# Substitutions in a minibinder directed at flagellar protein FlgN

The target was flagellar protein FlgN from a Deltaproteobacteria bacterium.

Target sequence: MSQGDQLETLCALLGEETRTCGALSGVLRDEQAAAIGLDPDGIIGCLAERRLLHEQLAQLAGARRDLVRSIARAQGETAERVTELLPLLAPKAGERVRDGLRTLRRALLEARGLGRQNALFAAASLDGVGELLRALGGLMPGARYGADARVAACGGPTNRVDRRV

Starting binder sequence: MSPEDRWRLNFLRAYRALARTDDPEAEEVREAKAQVAADARAVAEDDSPPENIFLLSSGRWIRVR

Predicted complex (target, then binder):
């Protein structure tokens, strides 16, 4: 494979990783809505797709590392990271690869941020249910605004949210 | 099991415990909530540098080399 073909493949891998991160962020946004809404079926429904996308990213990152090694070796050098490869490239090719890496980093940071938010929102939502139940318990059994009995007001979770209009 | 996967399982456990008891102060509910909060903290405190981005199949980030 010529170096020009290898560089084209490297940029394509960075692009595929970026698109896969975009898909992951989409799944994580669906999960976020489920975490806020106390919807465990929604969270479980996202699990398989999230794991598939993680596996795809691991495979693409491995392929990228192997390609970086190969490109460096063809020039009598060693490199395992894209950043280590950049000084070995012509300026125009180096700029193109660096732009692809920058785009990938932004996409990964977005997905990472959504994952952090989902965990935090899930914890906060569980605390919110506890506050609501305590507030309703204080109003029962006979002095309740809206006339809810403790059994009726607390009779199973009302935390499933139908996201469709 | 990663903190990313663990919080999701503990969220499910907390939800089931709340459905069974309706008491947010029950020991089972408190324990499950505490586990979700601990896992959320572990996820939030992962500050691996962006230039070495990781994503493992287990939900951890993969270092880019």
């Amino acid at each position: 494979m010529s170096q020009g073909d290898q560089l084209e493949t490297l940029c394509a891998l960075l692009g595929e990783e970026t698109r896969t991160c975009g898909a992951l962020s989409g799944v994580l946004r669906d999960e976020q809505a489920a975490a806020i809404g106390l919807d465990p079926d929604g969270i479980i429904g996202c699990l398989a797709e999230r794991r598939l996308l993680h596996e795809q990213l691991a495979q693409l990152a491995g392929a990228r590392r192997d390609l970086v090694r190969s490109i460096a070796r063809a020039q009598g050098e060693t490199a395992e990271r894209v950043t280590e490869l950049l000084p070995l490239l012509a300026p125009k090719a180096g700029e193109r690869v660096r732009d692809g890496l920058r785009t990938l980093r932004r996409a990964l940071l977005e997905a990472r941020g959504l994952g952090r938010q989902n965990a935090l929102f899930a914890a906060a939502s569980l605390d919110g249910v506890g506050e609501l139940l305590r507030a309703l318990g204080g109003l029962m059994p006979g002095a309740r605004y809206g006339a809810d009995a403790r059994v009726a007001a607390c009779g199973g979770p009302t935390n499933r949210v139908d996201r469709r209009v | 099991m990663s903190p990313e996967d663990r919080w999701r399982l503990n969220f499910l456990r907390a939800y089931r415990a709340l459905a069974r008891t309706d008491d947010p102060e029950a020991e089972e509910v408190r324990e499950a909530k505490a586990q979700v909060a601990a896992d959320a903290r572990a996820v939030a405190e992962d500050d691996s540098p962006p230039e070495n981005i990781f994503l493992l199949s287990s939900g951890r980030w993969i270092r880019v080399r």

Every structure and effect reported here came from computational prediction of the complex, and none was measured.

(1) Ala40Phe, made in the starting binder as the initial working design, greatly decreased predicted affinity. The alanine, in the binder's second helix, had rested against target Ala119 and Leu120, whereas the variant could not be placed reliably. A site that fitted a methyl group probably lacked room for a ring.

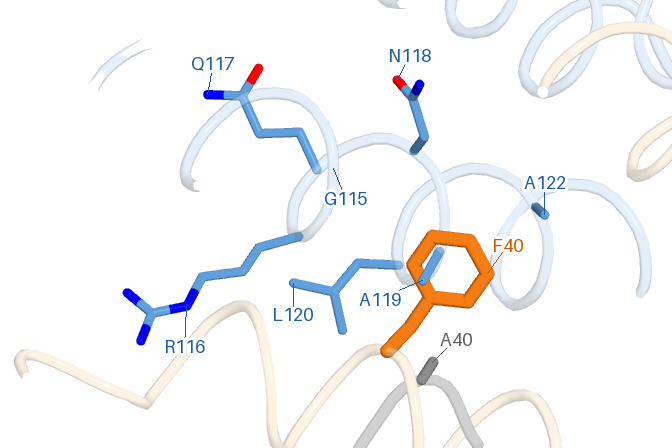
Ala40Phe overlaid on the earlier pose, with the old side chain gray, the new one orange and target residues, including Ala119 and Leu120, blue. Dashes in these pictures mark polar contacts in a single prediction; some don't hold up in repeat predictions, and the text doesn't count them.

(2) Ala37Leu was computed to be unfavorable. This second-helix alanine had only grazed target Ala123, and with leucine the binding mode became uncertain. The longer side chain may have kept the two helices apart.

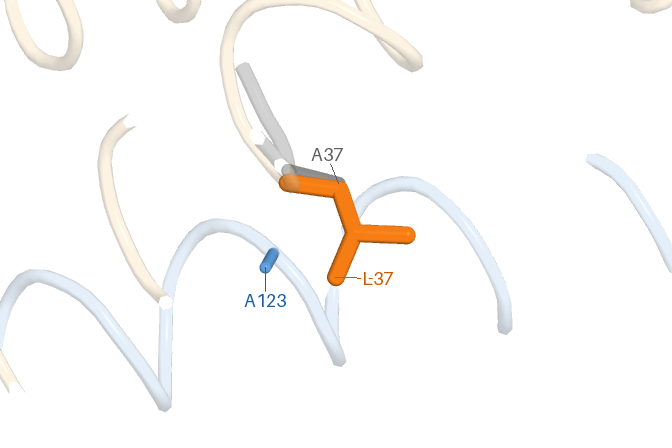
Ala37Leu beside target Ala123.

(3) Pro24Ile/Lys33Tyr/Ser57Asn caused a large decrease in predicted affinity. In the binder, loop residue Pro24 had lain against target Gly130 and Leu133, and second-helix Lys33 had touched target Leu126 and hydrogen-bonded to its backbone. Ser57, in the binder's first strand, had no consistent partner. No dependable complex emerged, and the three effects could not be separated.

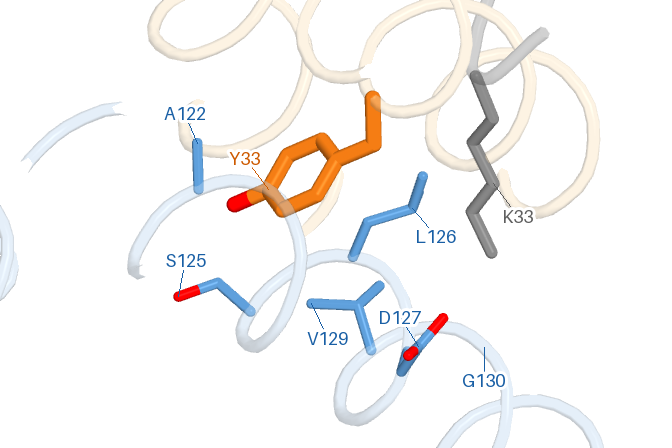
Lys33Tyr with target Leu126, Asp127 and Gly130.

(4) With Leu12Lys, predicted affinity decreased sharply. The first-helix leucine had covered target Pro40 and Ile44, and the variant had no well-defined position on the target. Burying a charge against this nonpolar patch was the likely cost.

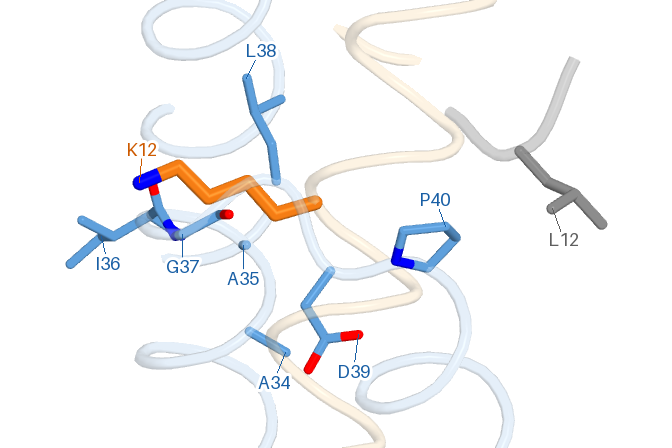
Leu12Lys overlaid on the earlier pose near target Leu38, Asp39 and Pro40.

(5) Asp47His was computed to be strongly unfavorable. The loop aspartate had made only marginal contact with target Arg116, yet its replacement left the complex unresolved. Lost attraction to the arginine may have contributed, but the contacts did not explain so large an effect.

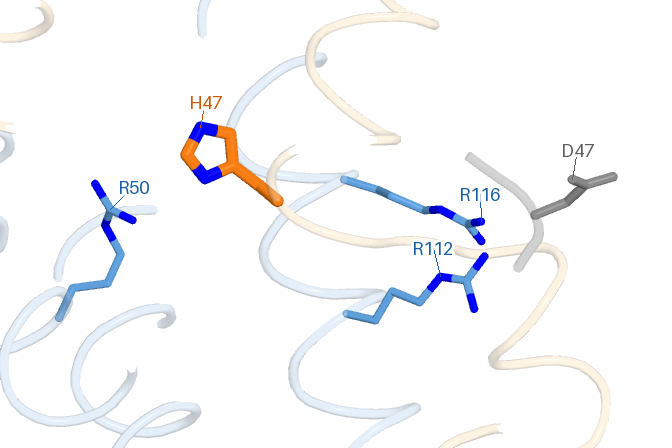
Asp47His overlaid on the earlier pose near target Arg50, Arg112 and Arg116.

(6) Ala44Pro also decreased predicted affinity by a wide margin. The alanine had touched target Leu120, and no trustworthy arrangement was obtained with proline. Because proline lacks the amide hydrogen needed for helical hydrogen bonding, it plausibly distorted the binder's second helix.

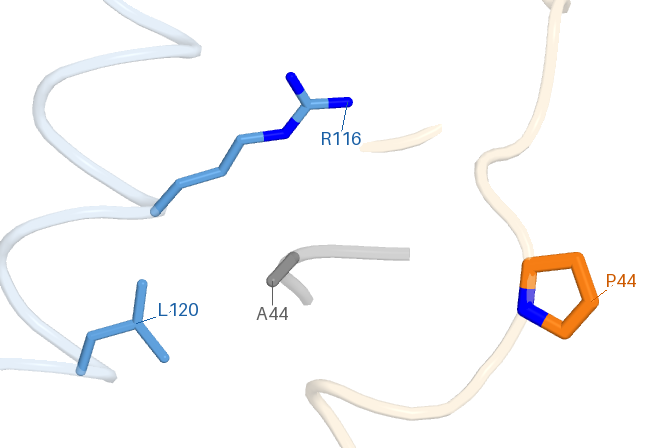
Ala44Pro overlaid on the earlier pose beside target Arg116 and Leu120.

(7) Asp46Ala left predicted affinity essentially unchanged, and the starting sequence remained the working design. The binder shifted, and the backbone of this loop residue bonded to target Arg112 instead of Arg116. Binder Pro24 reached target Arg134, while binder Ser48 and Pro50 parted from target Arg112 and Leu109, respectively. These changes apparently balanced.

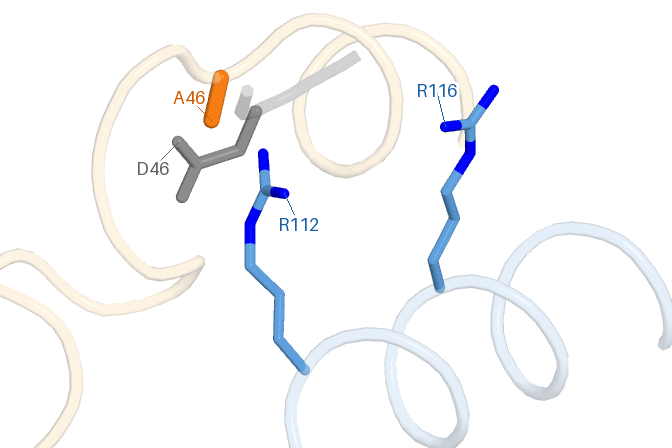
Asp46Ala with target Arg112 and Arg116.

(8) Arg65Asp increased predicted affinity and entered the working design. The binder's terminal arginine had merely brushed target Glu80 and Arg81. Aspartate settled against Arg81 and formed backbone-to-backbone hydrogen bonds with target Val82 and Thr83, while binder Val64 gained contact with target Leu104 and Leu108. Reversing the charge beside an arginine probably let the tail lie closer to the target.

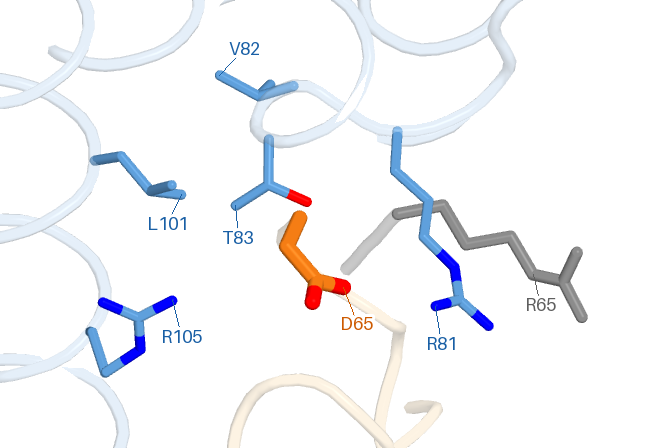
Arg65Asp near target Arg81, Val82 and Thr83, with the old binder overlaid on the new pose.

(9) Lys33Met was computed to be highly unfavorable. In the working design, the lysine had both touched target Leu126 and formed a salt bridge with target Asp127. The variant could not be positioned with confidence, suggesting that a long nonpolar chain was insufficient without the charged tip.

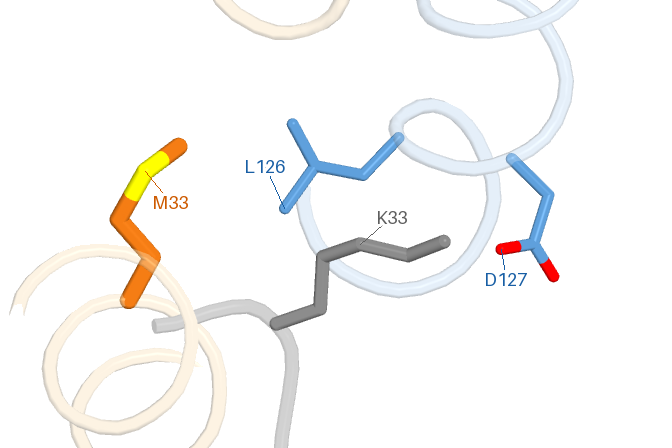
Lys33Met overlaid on the earlier pose beside target Leu126 and Asp127.

(10) Leu18Met was computed to be neutral and was not retained. Both side chains reached from the first helix to target Val129, which seemed to accept either nonpolar residue. A new hydrogen bond from the backbone of binder Val64 to target Arg64 brought no evident benefit.

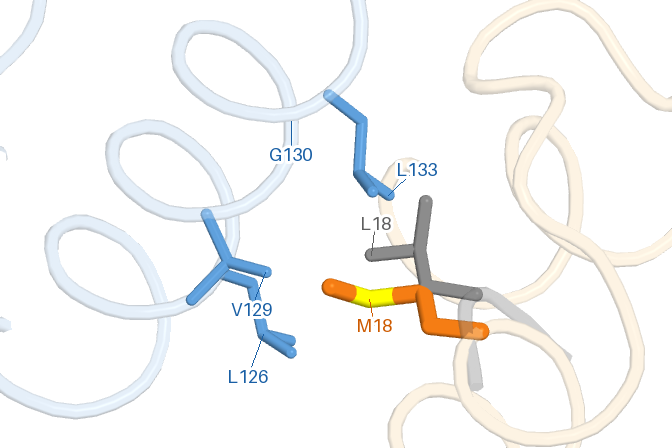
Leu18Met with target Leu126, Val129 and Leu133.

(11) For Trp7Met/Phe11Leu/Leu18Tyr, predicted affinity decreased steeply. The tryptophan had spanned target Glu31, Asn118, Ala119 and Ala122, the phenylalanine had covered target Ile43, Ala122 and Leu126, and the leucine had met target Val129. No reliable complex remained. Shrinking the two aromatic residues may have left gaps along the first helix, although no substitution was isolated.

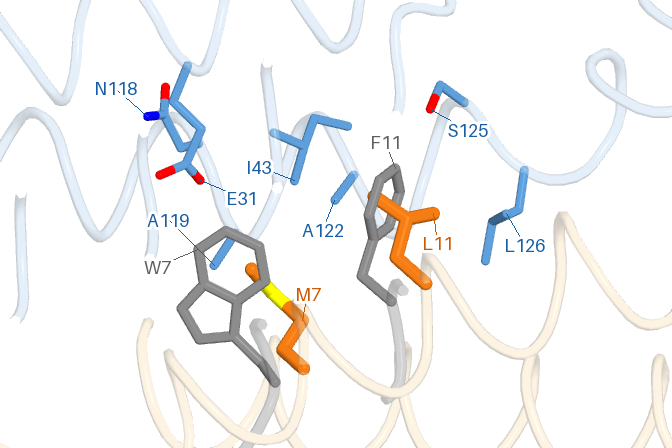
Trp7Met/Phe11Leu with target Glu31, Ile43, Ala122 and Leu126.

(12) Val43Asp decreased predicted affinity. The second-helix valine had nestled against target Arg116 and Ala119, whereas aspartate offered only a hydrogen bond from its backbone to Arg116. Binder Ala44 also lost contact with target Leu120. The lost packing apparently outweighed new contacts elsewhere, including a salt bridge from binder Glu4 to target Arg50.

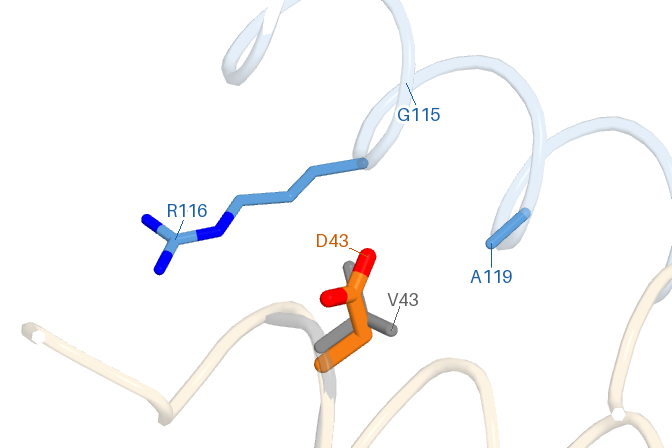
Val43Asp with target Gly115, Arg116 and Ala119.

(13) Ala40Met/Leu55Phe/Leu56Phe was computed to be very unfavorable. In the binder's first strand, Leu55 had contacted target His54 and Leu57, and its neighbor Leu56 had skimmed target His54 and Ala58. The variant's placement was uncertain. Crowding at position 40 would agree with Ala40Phe, but the new rings could also have contributed.

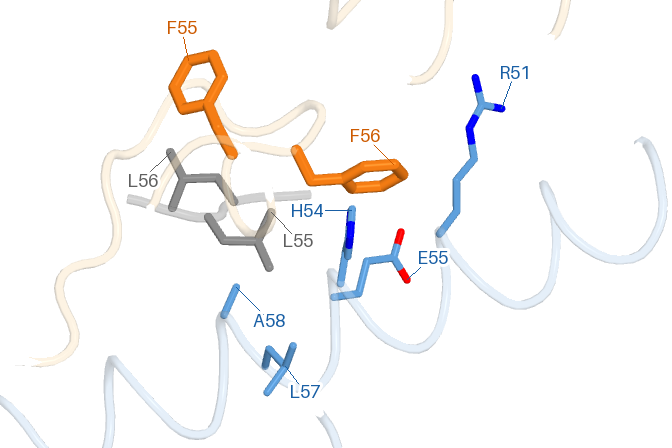
Leu55Phe/Leu56Phe with target His54, Leu57 and Ala58.

(14) Tyr15Leu was computed to be favorable and was carried forward. Leucine preserved this first-helix position's contacts with target Leu38 and Pro40. Binder Phe11 additionally reached target Ala35, although binder Ala44 drew away from target Leu120. A smaller aliphatic residue may have seated the helix better on this nonpolar surface.

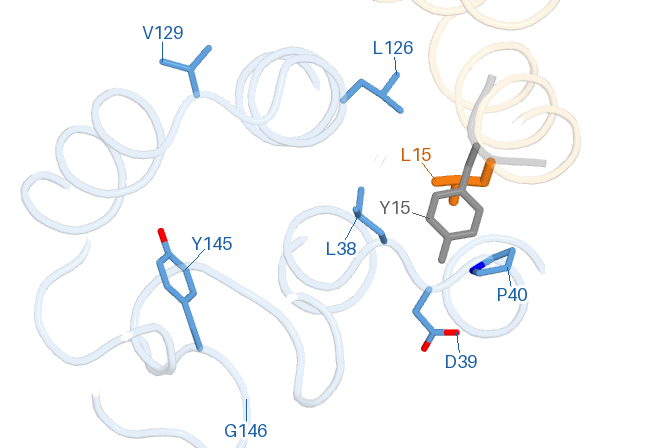
Tyr15Leu with target Leu38, Asp39 and Pro40.

(15) With Asp22Gly/Ala44Gln/Pro49Leu, predicted affinity increased, and all three joined the working design. Loop position 22 had no stable target contact before or after. Unlike the alanine, binder Gln44 packed against target Leu120 and hydrogen-bonded with target Arg116. In the following loop, the backbones of binder Leu49 and Pro50 bonded to target Arg112, while those of binder Asp46 and Ser48 lost their bonds. Binder Asp47 gained a salt bridge to Arg116, and binder Glu51 met target Leu109. A rearranged loop plausibly explained the gain, though no single substitution could be credited.

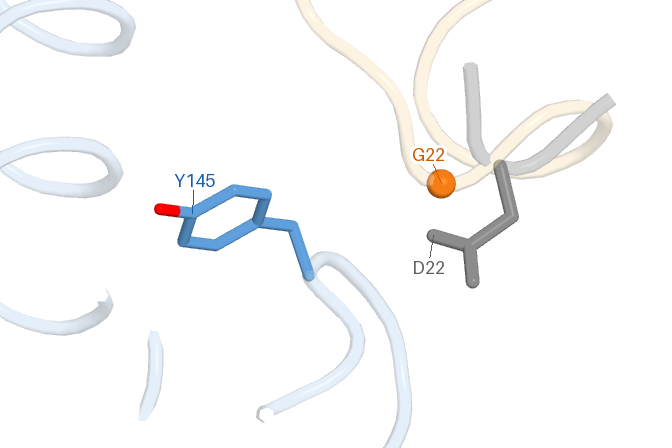
Asp22Gly with target Tyr145.

(16) Arg8Tyr greatly decreased predicted affinity. The first-helix arginine had formed a salt bridge with target Glu31, despite lying near the positive charge of target Arg50. Tyrosine hydrogen-bonded to both and added contact with target Ile43, while the backbone of binder Gln44 lost its bond to target Arg116. Neutral hydrogen bonds seemingly could not replace the charge pair.

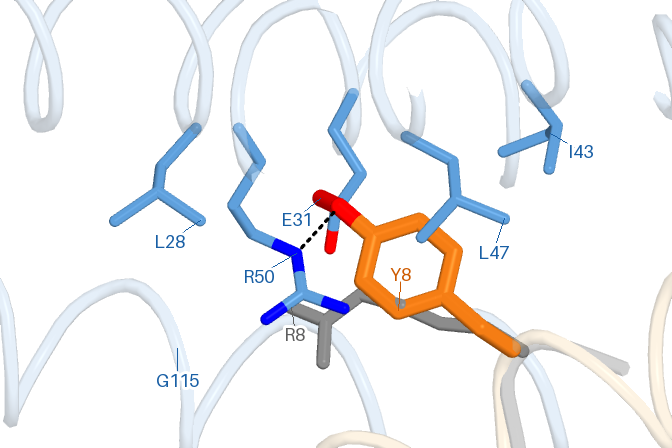
Arg8Tyr with target Glu31, Ile43, Leu47 and Arg50.

(17) Pro24Val was computed to be strongly unfavorable. Proline had sat against target Gly130 and Leu133, and valine yielded no clear binding mode. As in the variant containing Pro24Ile, a branched residue may have failed to hold the loop in the shape imposed by proline's ring.

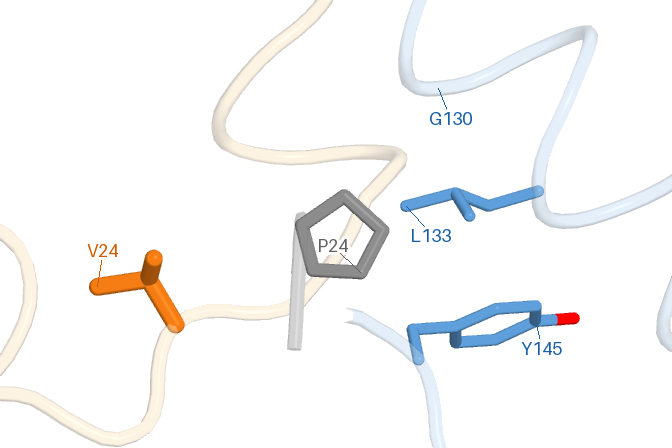
Pro24Val overlaid on the earlier pose near target Gly130 and Leu133.

(18) Leu49Met made no appreciable difference to predicted affinity and was not kept. Both residues bonded to target Arg112 through the backbone, which probably explained the tolerance.

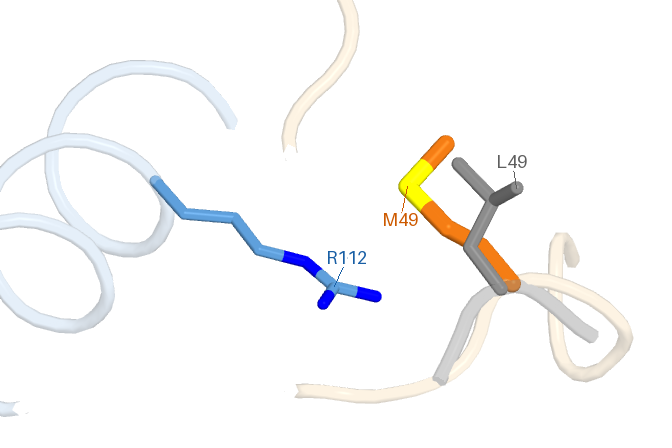
Leu49Met beside target Arg112.

(19) Phe11Tyr/Val36Leu/Phe54Trp decreased predicted affinity. The tyrosine kept the existing packing and added a hydrogen bond to the backbone of target Ala35. However, position 36 in the second helix lost target Ala122, and position 54 in the first strand lost target Leu24 and His54. Binder Val43 left target Ala119, and binder Leu49 and Pro50 released target Arg112. The added bulk may have loosened the fit, but individual contributions were unresolved.

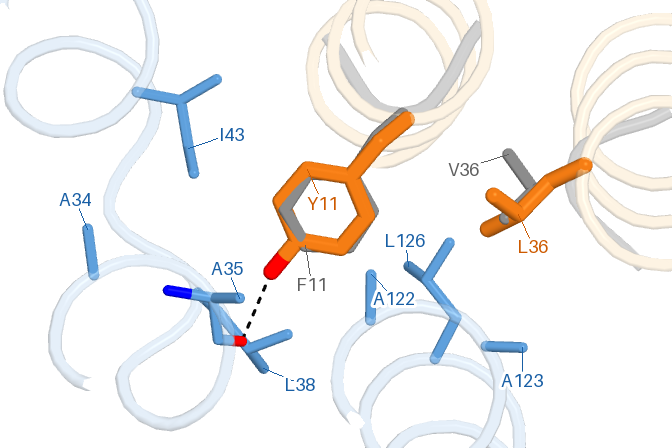
Phe11Tyr/Val36Leu with target Ala35, Ala122, Ala123 and Leu126.

The best design overall was variant 15, which carried Tyr15Leu/Asp22Gly/Ala44Gln/Pro49Leu/Arg65Asp. Its predicted affinity was far above that of the starting binder, and its interface was modelled with confidence.

Final binder sequence: MSPEDRWRLNFLRALRALARTGDPEAEEVREAKAQVAADARAVQEDDSLPENIFLLSSGRWIRVD

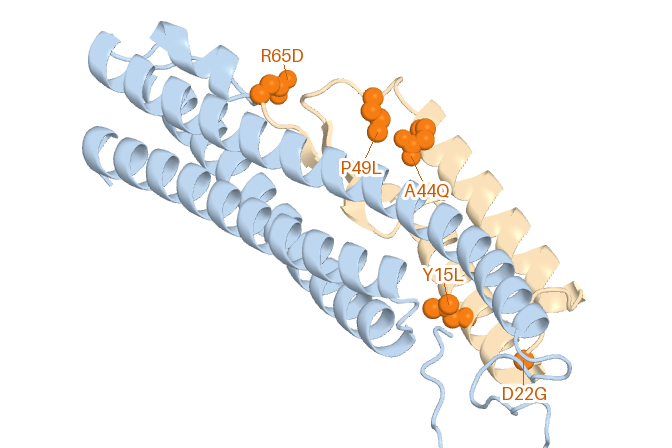
The final complex, with the target pale blue, the binder pale orange and side chains that differ from the start as orange spheres.

Taken together, the predictions favored a closely fitted nonpolar core. On the binder's first helix, this meant aromatic residues at 7 and 11 against the surface around target Ala122, and leucines at 12 and 15 around target Pro40. On the second helix, it meant alanines at 37 and 40 and valines at 36 and 43, facing target Ala119 to Leu126. Proline at 24 and phenylalanine at 54 extended the packing. The evidence for positions 7, 11, 36 and 54 came only from contacts and combined substitutions.

Around this core, the predictions favored complementary charges: binder Arg8 for target Glu31, binder Lys33 near target Asp127, binder Asp47 for target Arg116 and binder Asp65 for target Arg81. They also favored the combination in which binder Gln44 and the following loop offered hydrogen bonds to target Arg116 and Arg112. They disfavored bulk at 37 or 40, lysine at 12, aspartate at 43, proline at 44, loss of proline at 24, and removal of the charges at 8, 33 or 47.